# A nanobody against a HicA family protein

A histidine at the start of a surface loop stands out in this site: its ring offers both a flat face for packing and nitrogens for hydrogen bonding. It belongs to the target, a protein of a HicA family toxin-antitoxin system from Streptococcaceae, and the binder is a nanobody of 124 residues. All structures here are computed, and every effect on binding is a judgement drawn from a model's assessment of the interface, with nothing measured.

Target: MGKEKELQKIKDNPKSVTPERLESLCKKYGFMWKQGTNHSITSHALLEESYPIPRHKPIKPVYVKKVIKMIEKVIELEEGLSDER

Starting nanobody: QVKLEESGGGSVQTGGSLRLTCAASGRTRSIISMGWFRQAPGKEREFVSGIAMRTPLTGYADSVKGRFTISRDNAKNTVDLQMNSLKPEDTAIYYCAARKISAPFEDEDEYAYWGQGTQVTVSS

The two are predicted to dock like this:
């Protein structure tokens, strides 16, 4: 499944997202994902802040929605950088 | 359009320190991240460390955490790798790499620009 379609599916239904599914999507968008004891931490070279996500299953929608917004910000930033190349 | 040149390699004894520098020239403003990789004789090239050029994000291979520190100087267009507490297993050719796309730091195939490498030798 293409990353854009998967992003849209998760946006449409954030309530049933597993940590593994979200990690997979993030990596397709160039995020780094580090799993710790109580939280996973996701980060990206274009974003100032890392984001901790509790390891509970399923992930609460508030965390999923925040990660979606981070992915969307990355898409926007990458579009701006391609004009500078 | 981007050229990378490593310097600072050499020979030290176990426990010693070296500082590598990678100088970037050309169209460097669009570089998203830079990194260091190394290749020991008879082994595959492996990730050492990476740094984002627009944010504070850094990353390290587990084998070098706590001993190596990556930093950048945007005014000089350089990235440094401070290598402390060196061990014989750190002996390798160290390569600087850069890219204009987003990917995890360790994804070697996503780096478009590479230096020629600098030798680091750590003796017992």
């Amino acid at each position: 499944m293409g990353k854009e379609k998967e992003l849209q599916k998760i946006k449409d239904n954030p309530k049933s997202v597993t940590p593994e599914r979200l990690e997979s999507l993030c990596k397709k968008y160039g995020f780094m994902w580090k799993q710790g004891t109580n939280h996973s931490i996701t980060s990206h070279a274009l974003l100032e802040e890392s984001y901790p996500i509790p390891r509970h299953k399923p992930i609460k929608p508030v965390y999923v929605k925040k990660v979606i917004k981070m992915i969307e910000k990355v898409i926007e930033l990458e579009e701006g950088l391609s004009d500078e190349r | 359009q981007v050229k990378l040149e490593e310097s600072g390699g050499g020979s030290v004894q176990t426990g010693g320190s070296l500082r590598l520098t990678c100088a970037a020239s050309g169209r460097t403003r669009s570089i998203i991240s830079m990194g260091w990789f190394r290749q020991a004789p008879g082994k595959e090239r492996e990730f050492v460390s990476g740094i984002a050029m627009r944010t504070p994000l850094t990353g390290y291979a587990d084998s070098v955490k706590g001993r190596f520190t990556i930093s950048r100087d945007n005014a000089k267009n350089t990235v440094d790798l401070q290598m402390n507490s060196l061990k014989p297993e750190d002996t390798a050719i160290y390569y600087c790499a850069a890219r204009k796309i987003s990917a995890p730091f360790e994804d070697e195939d996503e780096y478009a620009y590479w230096g020629q490498g600098t030798q680091v030798t750590v003796s017992s």

Residues are numbered sequentially along each chain, without an antibody numbering scheme. The nanobody's CDR2 lies along the target's strand residue Ser43 and the loop from His44 to Glu48, while CDR3 reaches the target's Gly30, Met32, His44, Glu78 and C-terminal Arg85. In CDR1, Ile32 rests against the target's Leu46 and Leu81. Each trial edits the working design, the best nanobody so far, and is compared with it.

## CDR2 and the loop around His44

Trial 1 combines Arg54→Pro in CDR2 with Ile101→Glu in CDR3, and the modelled interface deteriorates. Arg54 forms a salt bridge with the target's Glu84, whereas Ile101 has no lasting contact. Proline cannot make that bridge and also restricts the backbone, which may explain why the variant has no reliable placement, although the new glutamate could share the blame.

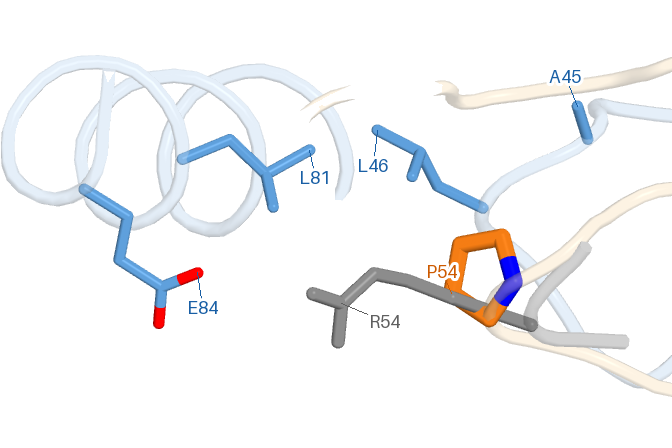
Arg54→Pro near the target's Leu81 and Glu84, with the old side chain in gray, the new one in orange and target residues in blue. Only one of the repeated predictions is pictured each time, with dashes for its possible hydrogen bonds; only those that persist from model to model count as bonds in the text.

With Leu57→Tyr in CDR2, trial 2 is predicted to bind far more weakly. Leucine lies against the target's Met32, Ser43 and His44, and with tyrosine the model cannot settle on a binding mode. The long, rigid ring probably exceeds the available space.

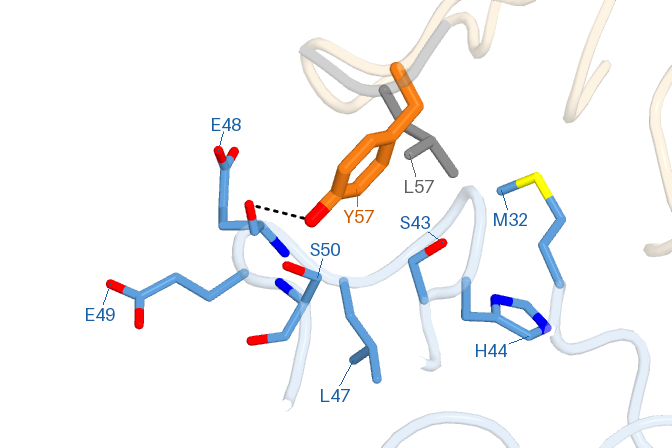
Leu57→Tyr beside the target's Met32, Ser43 and His44.

Trial 3 pairs Leu57→Ile with Lys100→Ile in CDR3 and comes out behind in the prediction. Isoleucine keeps leucine's volume but branches nearer the backbone, and Lys100 bonds to the target's Arg85 through its main chain, which isoleucine could also do. These contacts do not explain why the complex becomes uncertain.

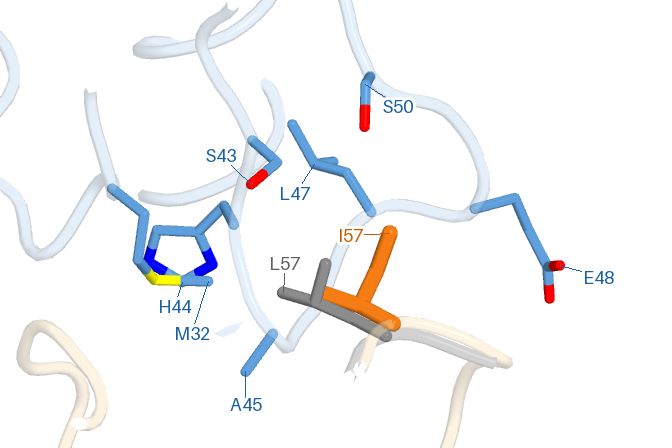
Leu57→Ile among the target's Met32, Ser43 and His44.

In trial 4, Thr55→Asn in CDR2 and Ser102→Ala in CDR3 make the modelled interface deteriorate sharply. Thr55 hydrogen-bonds to the backbone of the target's Ala45 and leans on Leu46, Leu47 and Glu48, while Ser102 bonds to the target's His44 and Glu78. Both hydroxyls disappear, and no dependable arrangement remains, but the two effects cannot be separated.

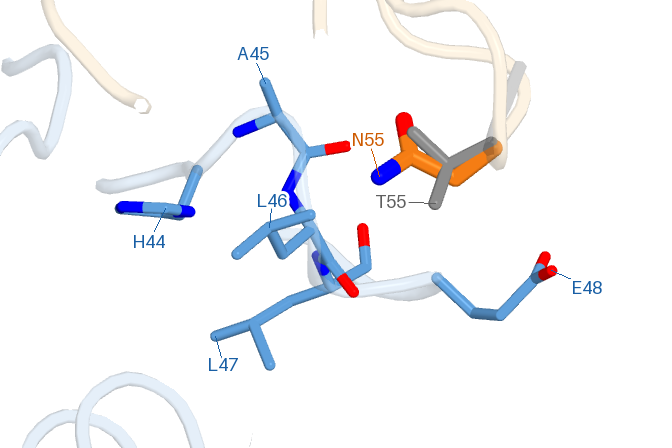
Thr55→Asn, laid onto the earlier design's pose, beside target residues Ala45 to Glu48.

## The target's C-terminus and the central patch

Trial 5 introduces Ser30→Trp in CDR1 together with Lys100→Ile, and predicted binding weakens. Ser30 has no regular partner, and Lys100 offers only its backbone bond to the target's Arg85. The variant cannot be positioned with confidence, so what the new hydrophobic side chains would touch is unclear. The starting sequence remains the working design.

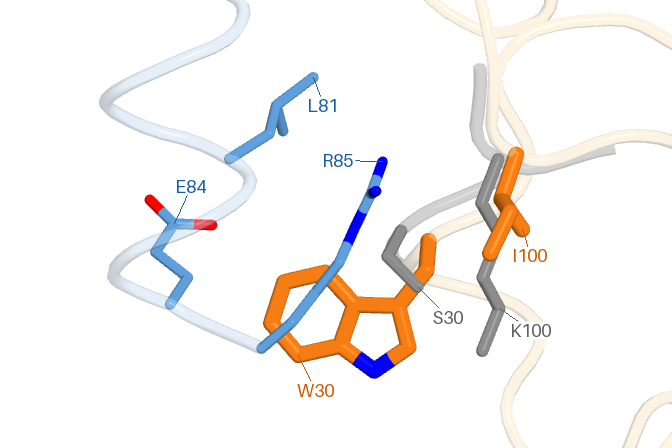
Ser30→Trp and Lys100→Ile near the target's Leu81, Glu84 and Arg85.

Trial 6 joins Leu57→Ile to Arg99→Leu in CDR3, and the modelled interface improves. Ile57 keeps the contact with the target's Ser43 but gives up those with Met32 and His44, and position 99 has no persistent contact before or after. The contacts therefore do not account for the gain. Leu99 might help shape CDR3, though neither edit is tested alone. Both enter the working design.

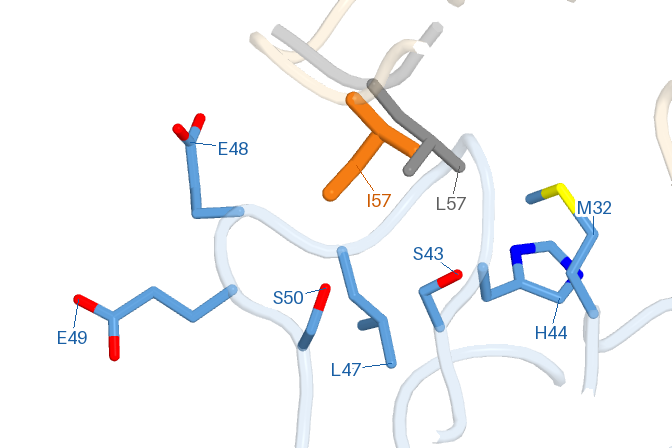
Leu57→Ile with the target's Met32, Ser43 and His44.

For trial 7, Ser102→Ala and Phe105→Leu, both in CDR3, leave the prediction about level. Alanine gives up the hydrogen bonds to the target's His44 and Glu78 and touches Leu46 instead, while the nanobody's Ile32 loses its own contact with Leu46. Leu105 sits against the target's Met32 as phenylalanine did. In this pairing, then, neither the hydroxyl nor the aromatic ring seems essential. The edits are not kept.

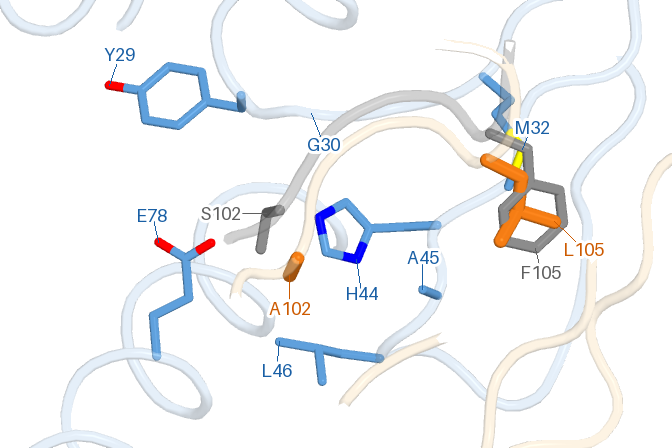
Ser102→Ala and Phe105→Leu near the target's Met32, His44, Leu46 and Glu78.

Trial 8 applies Ser30→Trp and Lys100→Ile again, and this variant is predicted to bind more tightly. Neither position has a steady contact in the working design. Afterwards both bond to the target's Arg85 through their backbones, and Trp30 also lies against it, as suits a broad ring beside an arginine. The same pair fell behind in trial 5, so its value appears to depend on Ile57, Leu99 or both. The two edits are carried forward.

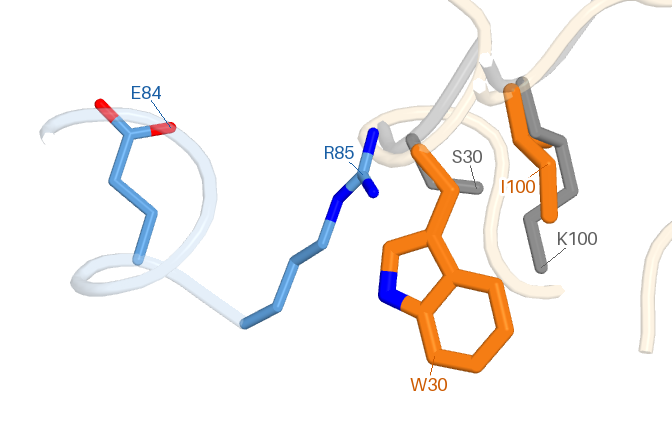
Ser30→Trp and Lys100→Ile beside the target's Glu84 and Arg85.

In trial 9, Ala52→Ile in CDR2 and Ile100→Ala put the design far behind in the prediction, with no trustworthy placement. Ala52 meets the target's Ala45, a close approach that may leave no room for a branched side chain. Alanine at position 100 could in principle keep the backbone bond to the target's Arg85, but might support the loop less well.

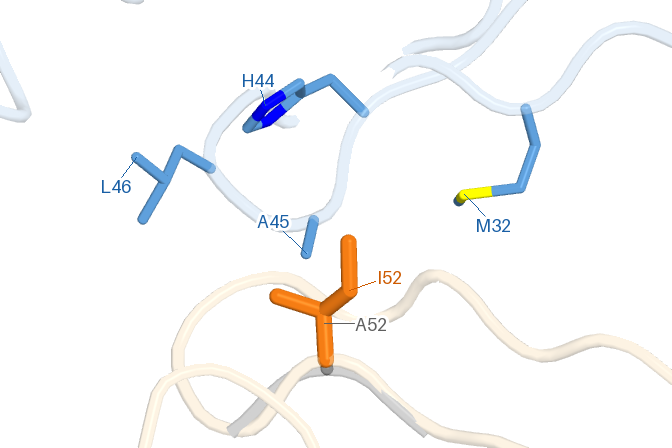
Ala52→Ile, laid onto the earlier design's pose, near the target's His44, Ala45 and Leu46.

## CDR3 at Gly30 and Met32

Trial 10 enlarges two CDR3 residues through Ile100→Trp and Pro104→Tyr, and the modelled interface deteriorates badly. Ile100 bonds to the target's Arg85, and Pro104 by now fits against both Gly30 and Met32 of the target. Crowding by either ring, or loss of proline's backbone constraint, could explain why no clear binding mode emerges.

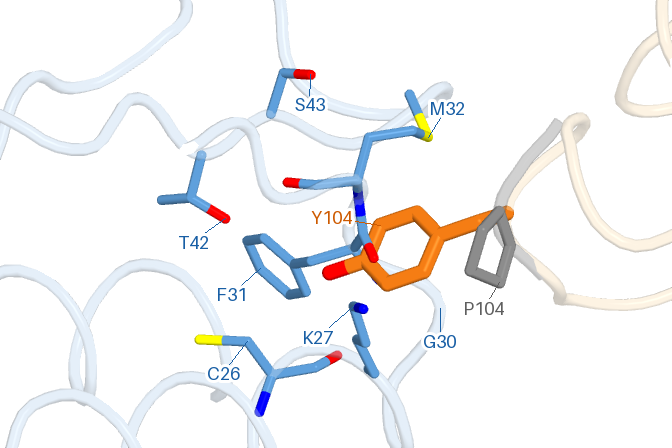
Pro104→Tyr, laid onto the earlier design's pose, by the target's Gly30, Phe31 and Met32.

After Pro104→Asp and Phe105→Tyr in trial 11, predicted binding is much weaker. Both original residues cover the target's Met32, and the edits bring a charge and a hydroxyl to that nonpolar side chain. The model no longer places the nanobody reliably, perhaps because these polar groups would shed water without finding partners.

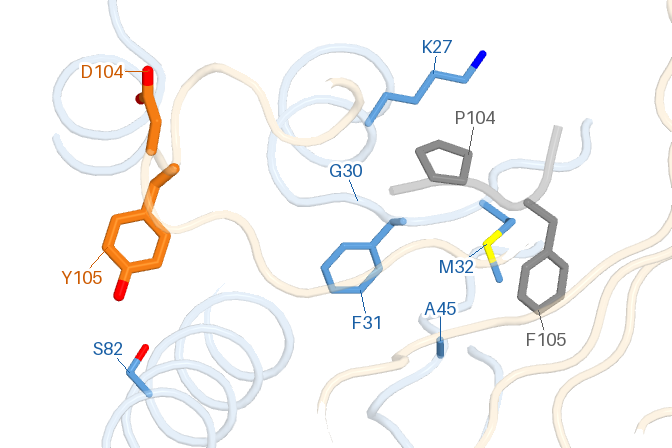
Pro104→Asp and Phe105→Tyr, laid onto the earlier design's pose, near the target's Gly30 and Met32.

Trial 12, with Ser33→Asn in CDR1 and Phe105→Asn, also falls far behind in the prediction and yields an uncertain complex. Ser33 only grazes the target's Ala45, while Phe105 covers the target's Met32. Since leucine preserved that contact in trial 7, the loss of hydrophobic character is a plausible cause, although Asn33 may also crowd its neighbours.

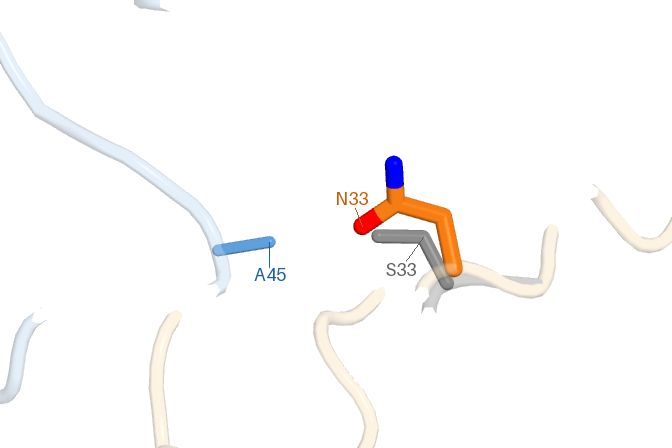
Ser33→Asn, laid onto the earlier design's pose, next to the target's Ala45.

Ile57→Val and Pro104→Arg, in trial 13, bring a large drop in predicted binding. Valine shortens the side chain that reaches the target's Ser43, and arginine puts a long, charged chain where proline nestles against the target's Gly30 and Met32. No convincing arrangement is found. Every replacement of Pro104 has fared poorly, though always alongside another edit.

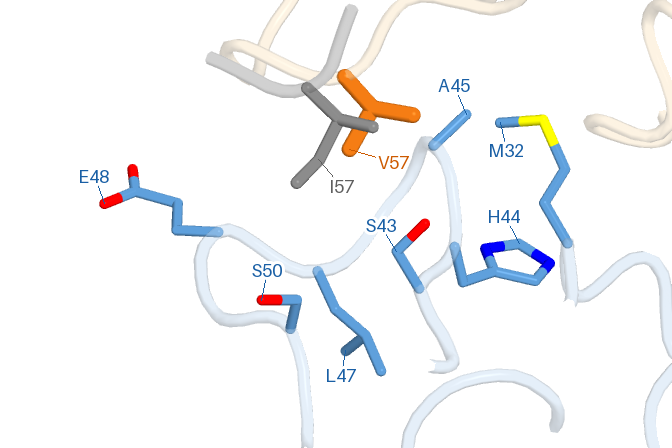
Ile57→Val near the target's Met32, Ser43 and His44.

Trial 14 makes Ser102→Ala and Glu106→Leu in CDR3, and the modelled interface deteriorates severely, losing its defined orientation. Ser102 bonds to the target's His44 and Glu78, whereas Glu106 merely brushes the target's Met32. Because Ala102 was tolerated in trial 7, the missing hydroxyl is not a sufficient explanation, and Leu106 or the changed background may matter.

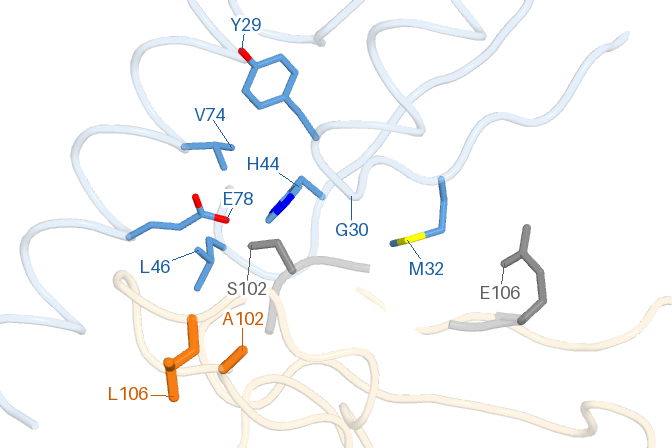
Ser102→Ala and Glu106→Leu, laid onto the earlier design's pose, with the target's Met32, His44 and Glu78.

## The periphery and the polar contacts

Trial 15 makes a single CDR3 edit, Glu110→Lys, and comes out ahead in the prediction. Neither residue keeps up any contact with the target, so the gain is presumably indirect. Reversing a charge in this acidic stretch might alter the loop's shape or ease repulsion from the target's glutamates. Lys110 joins the working design.

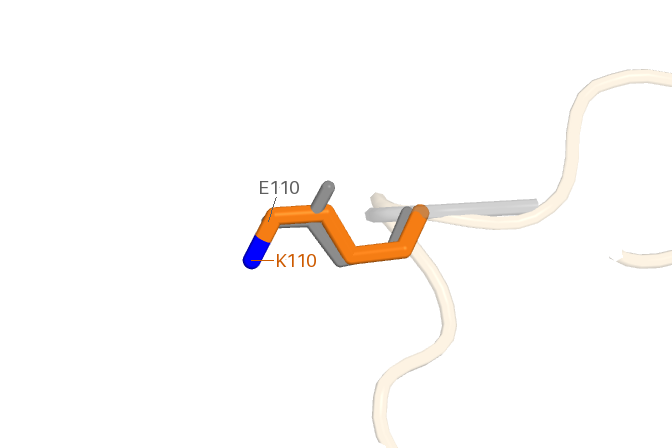
Glu110→Lys, with no target residue close enough to be drawn.

With Ser33→Thr in CDR1 and Thr55→Ser in CDR2, trial 16 leaves predicted binding essentially unchanged. Thr33 skims the target's Ala45 as serine did. Ser55 retains the hydrogen bond to Ala45's backbone and adds one to that of the target's Leu47, but loses threonine's packing along the loop. Elsewhere, the nanobody's Phe105 gains contact with Ala45 and Pro104 loses the target's Met32. These exchanges seem to cancel, and the working design stays as it is.

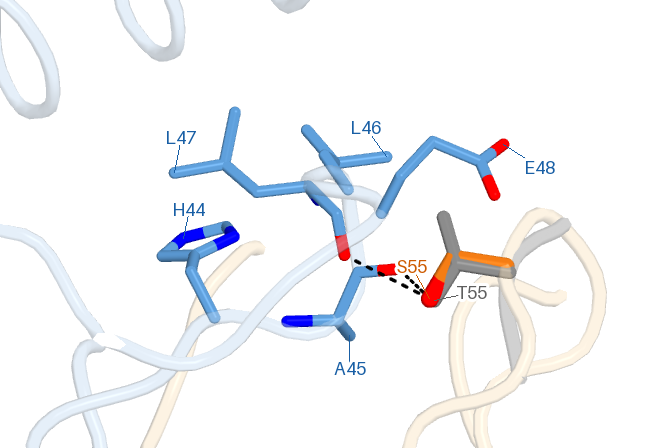
Thr55→Ser beside target residues His44 to Glu48.

Trial 17 tests Ser102→His alone, and the nanobody is predicted to bind far more weakly. Serine bridges the target's His44 and Glu78. Histidine can also form hydrogen bonds, yet the model finds no secure placement for the variant. As alanine can be accommodated here, the ring's size is the likelier obstacle.

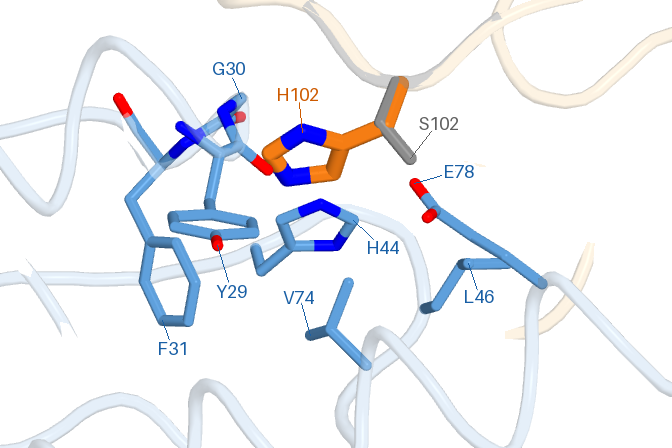
Ser102→His, laid onto the earlier design's pose, near the target's His44, Leu46 and Glu78.

## The resulting interface

The best design overall carries Ser30→Trp, Leu57→Ile, Arg99→Leu, Lys100→Ile and Glu110→Lys. It comes out far ahead of the start in the prediction, and its interface is modelled with confidence.

Final nanobody: QVKLEESGGGSVQTGGSLRLTCAASGRTRWIISMGWFRQAPGKEREFVSGIAMRTPITGYADSVKGRFTISRDNAKNTVDLQMNSLKPEDTAIYYCAALIISAPFEDEDKYAYWGQGTQVTVSS

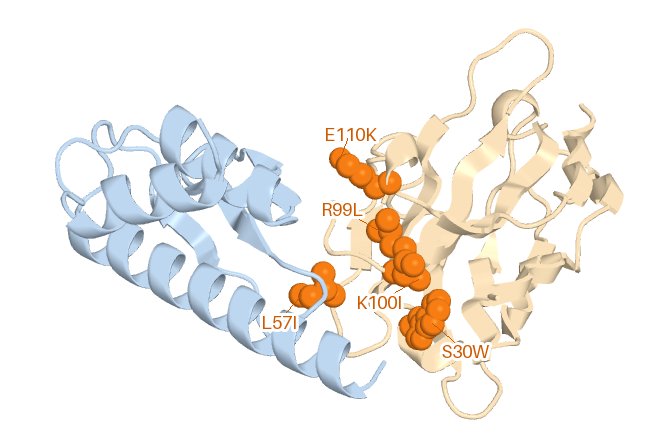
The final complex, with the target in pale blue, the nanobody in pale orange and side chains that differ from the start as orange spheres.

The predictions favor a close fit around the target's loop from His44 to Glu48. On the nanobody, this means alanine at 52, a small hydroxyl residue at 55 to bond with the loop's backbone, an aliphatic side chain such as isoleucine at 57, and a small residue at 102, where serine reaches the target's His44 and Glu78. The target's Gly30 and Met32 appear to suit Pro104 and a nonpolar residue at 105.

Toward the target's C-terminus, the favored design keeps Ile32 against Leu46 and Leu81 and Arg54 paired with Glu84. Trp30 and Ile100 engage the target's Arg85, but help only in the background containing Ile57 and Leu99. Away from the contacts, lysine is preferred to glutamate at 110. The nanobody's framework Lys65 remains near the like charge of the target's Lys34, an untested feature.

The predictions argue most directly against tyrosine at 57 and histidine at 102. Less certainly, because the evidence comes from paired edits, they discourage extra bulk at 52, asparagine at 55, alanine or tryptophan at 100, replacement of Arg54 or Pro104, and polar side chains over the target's Met32.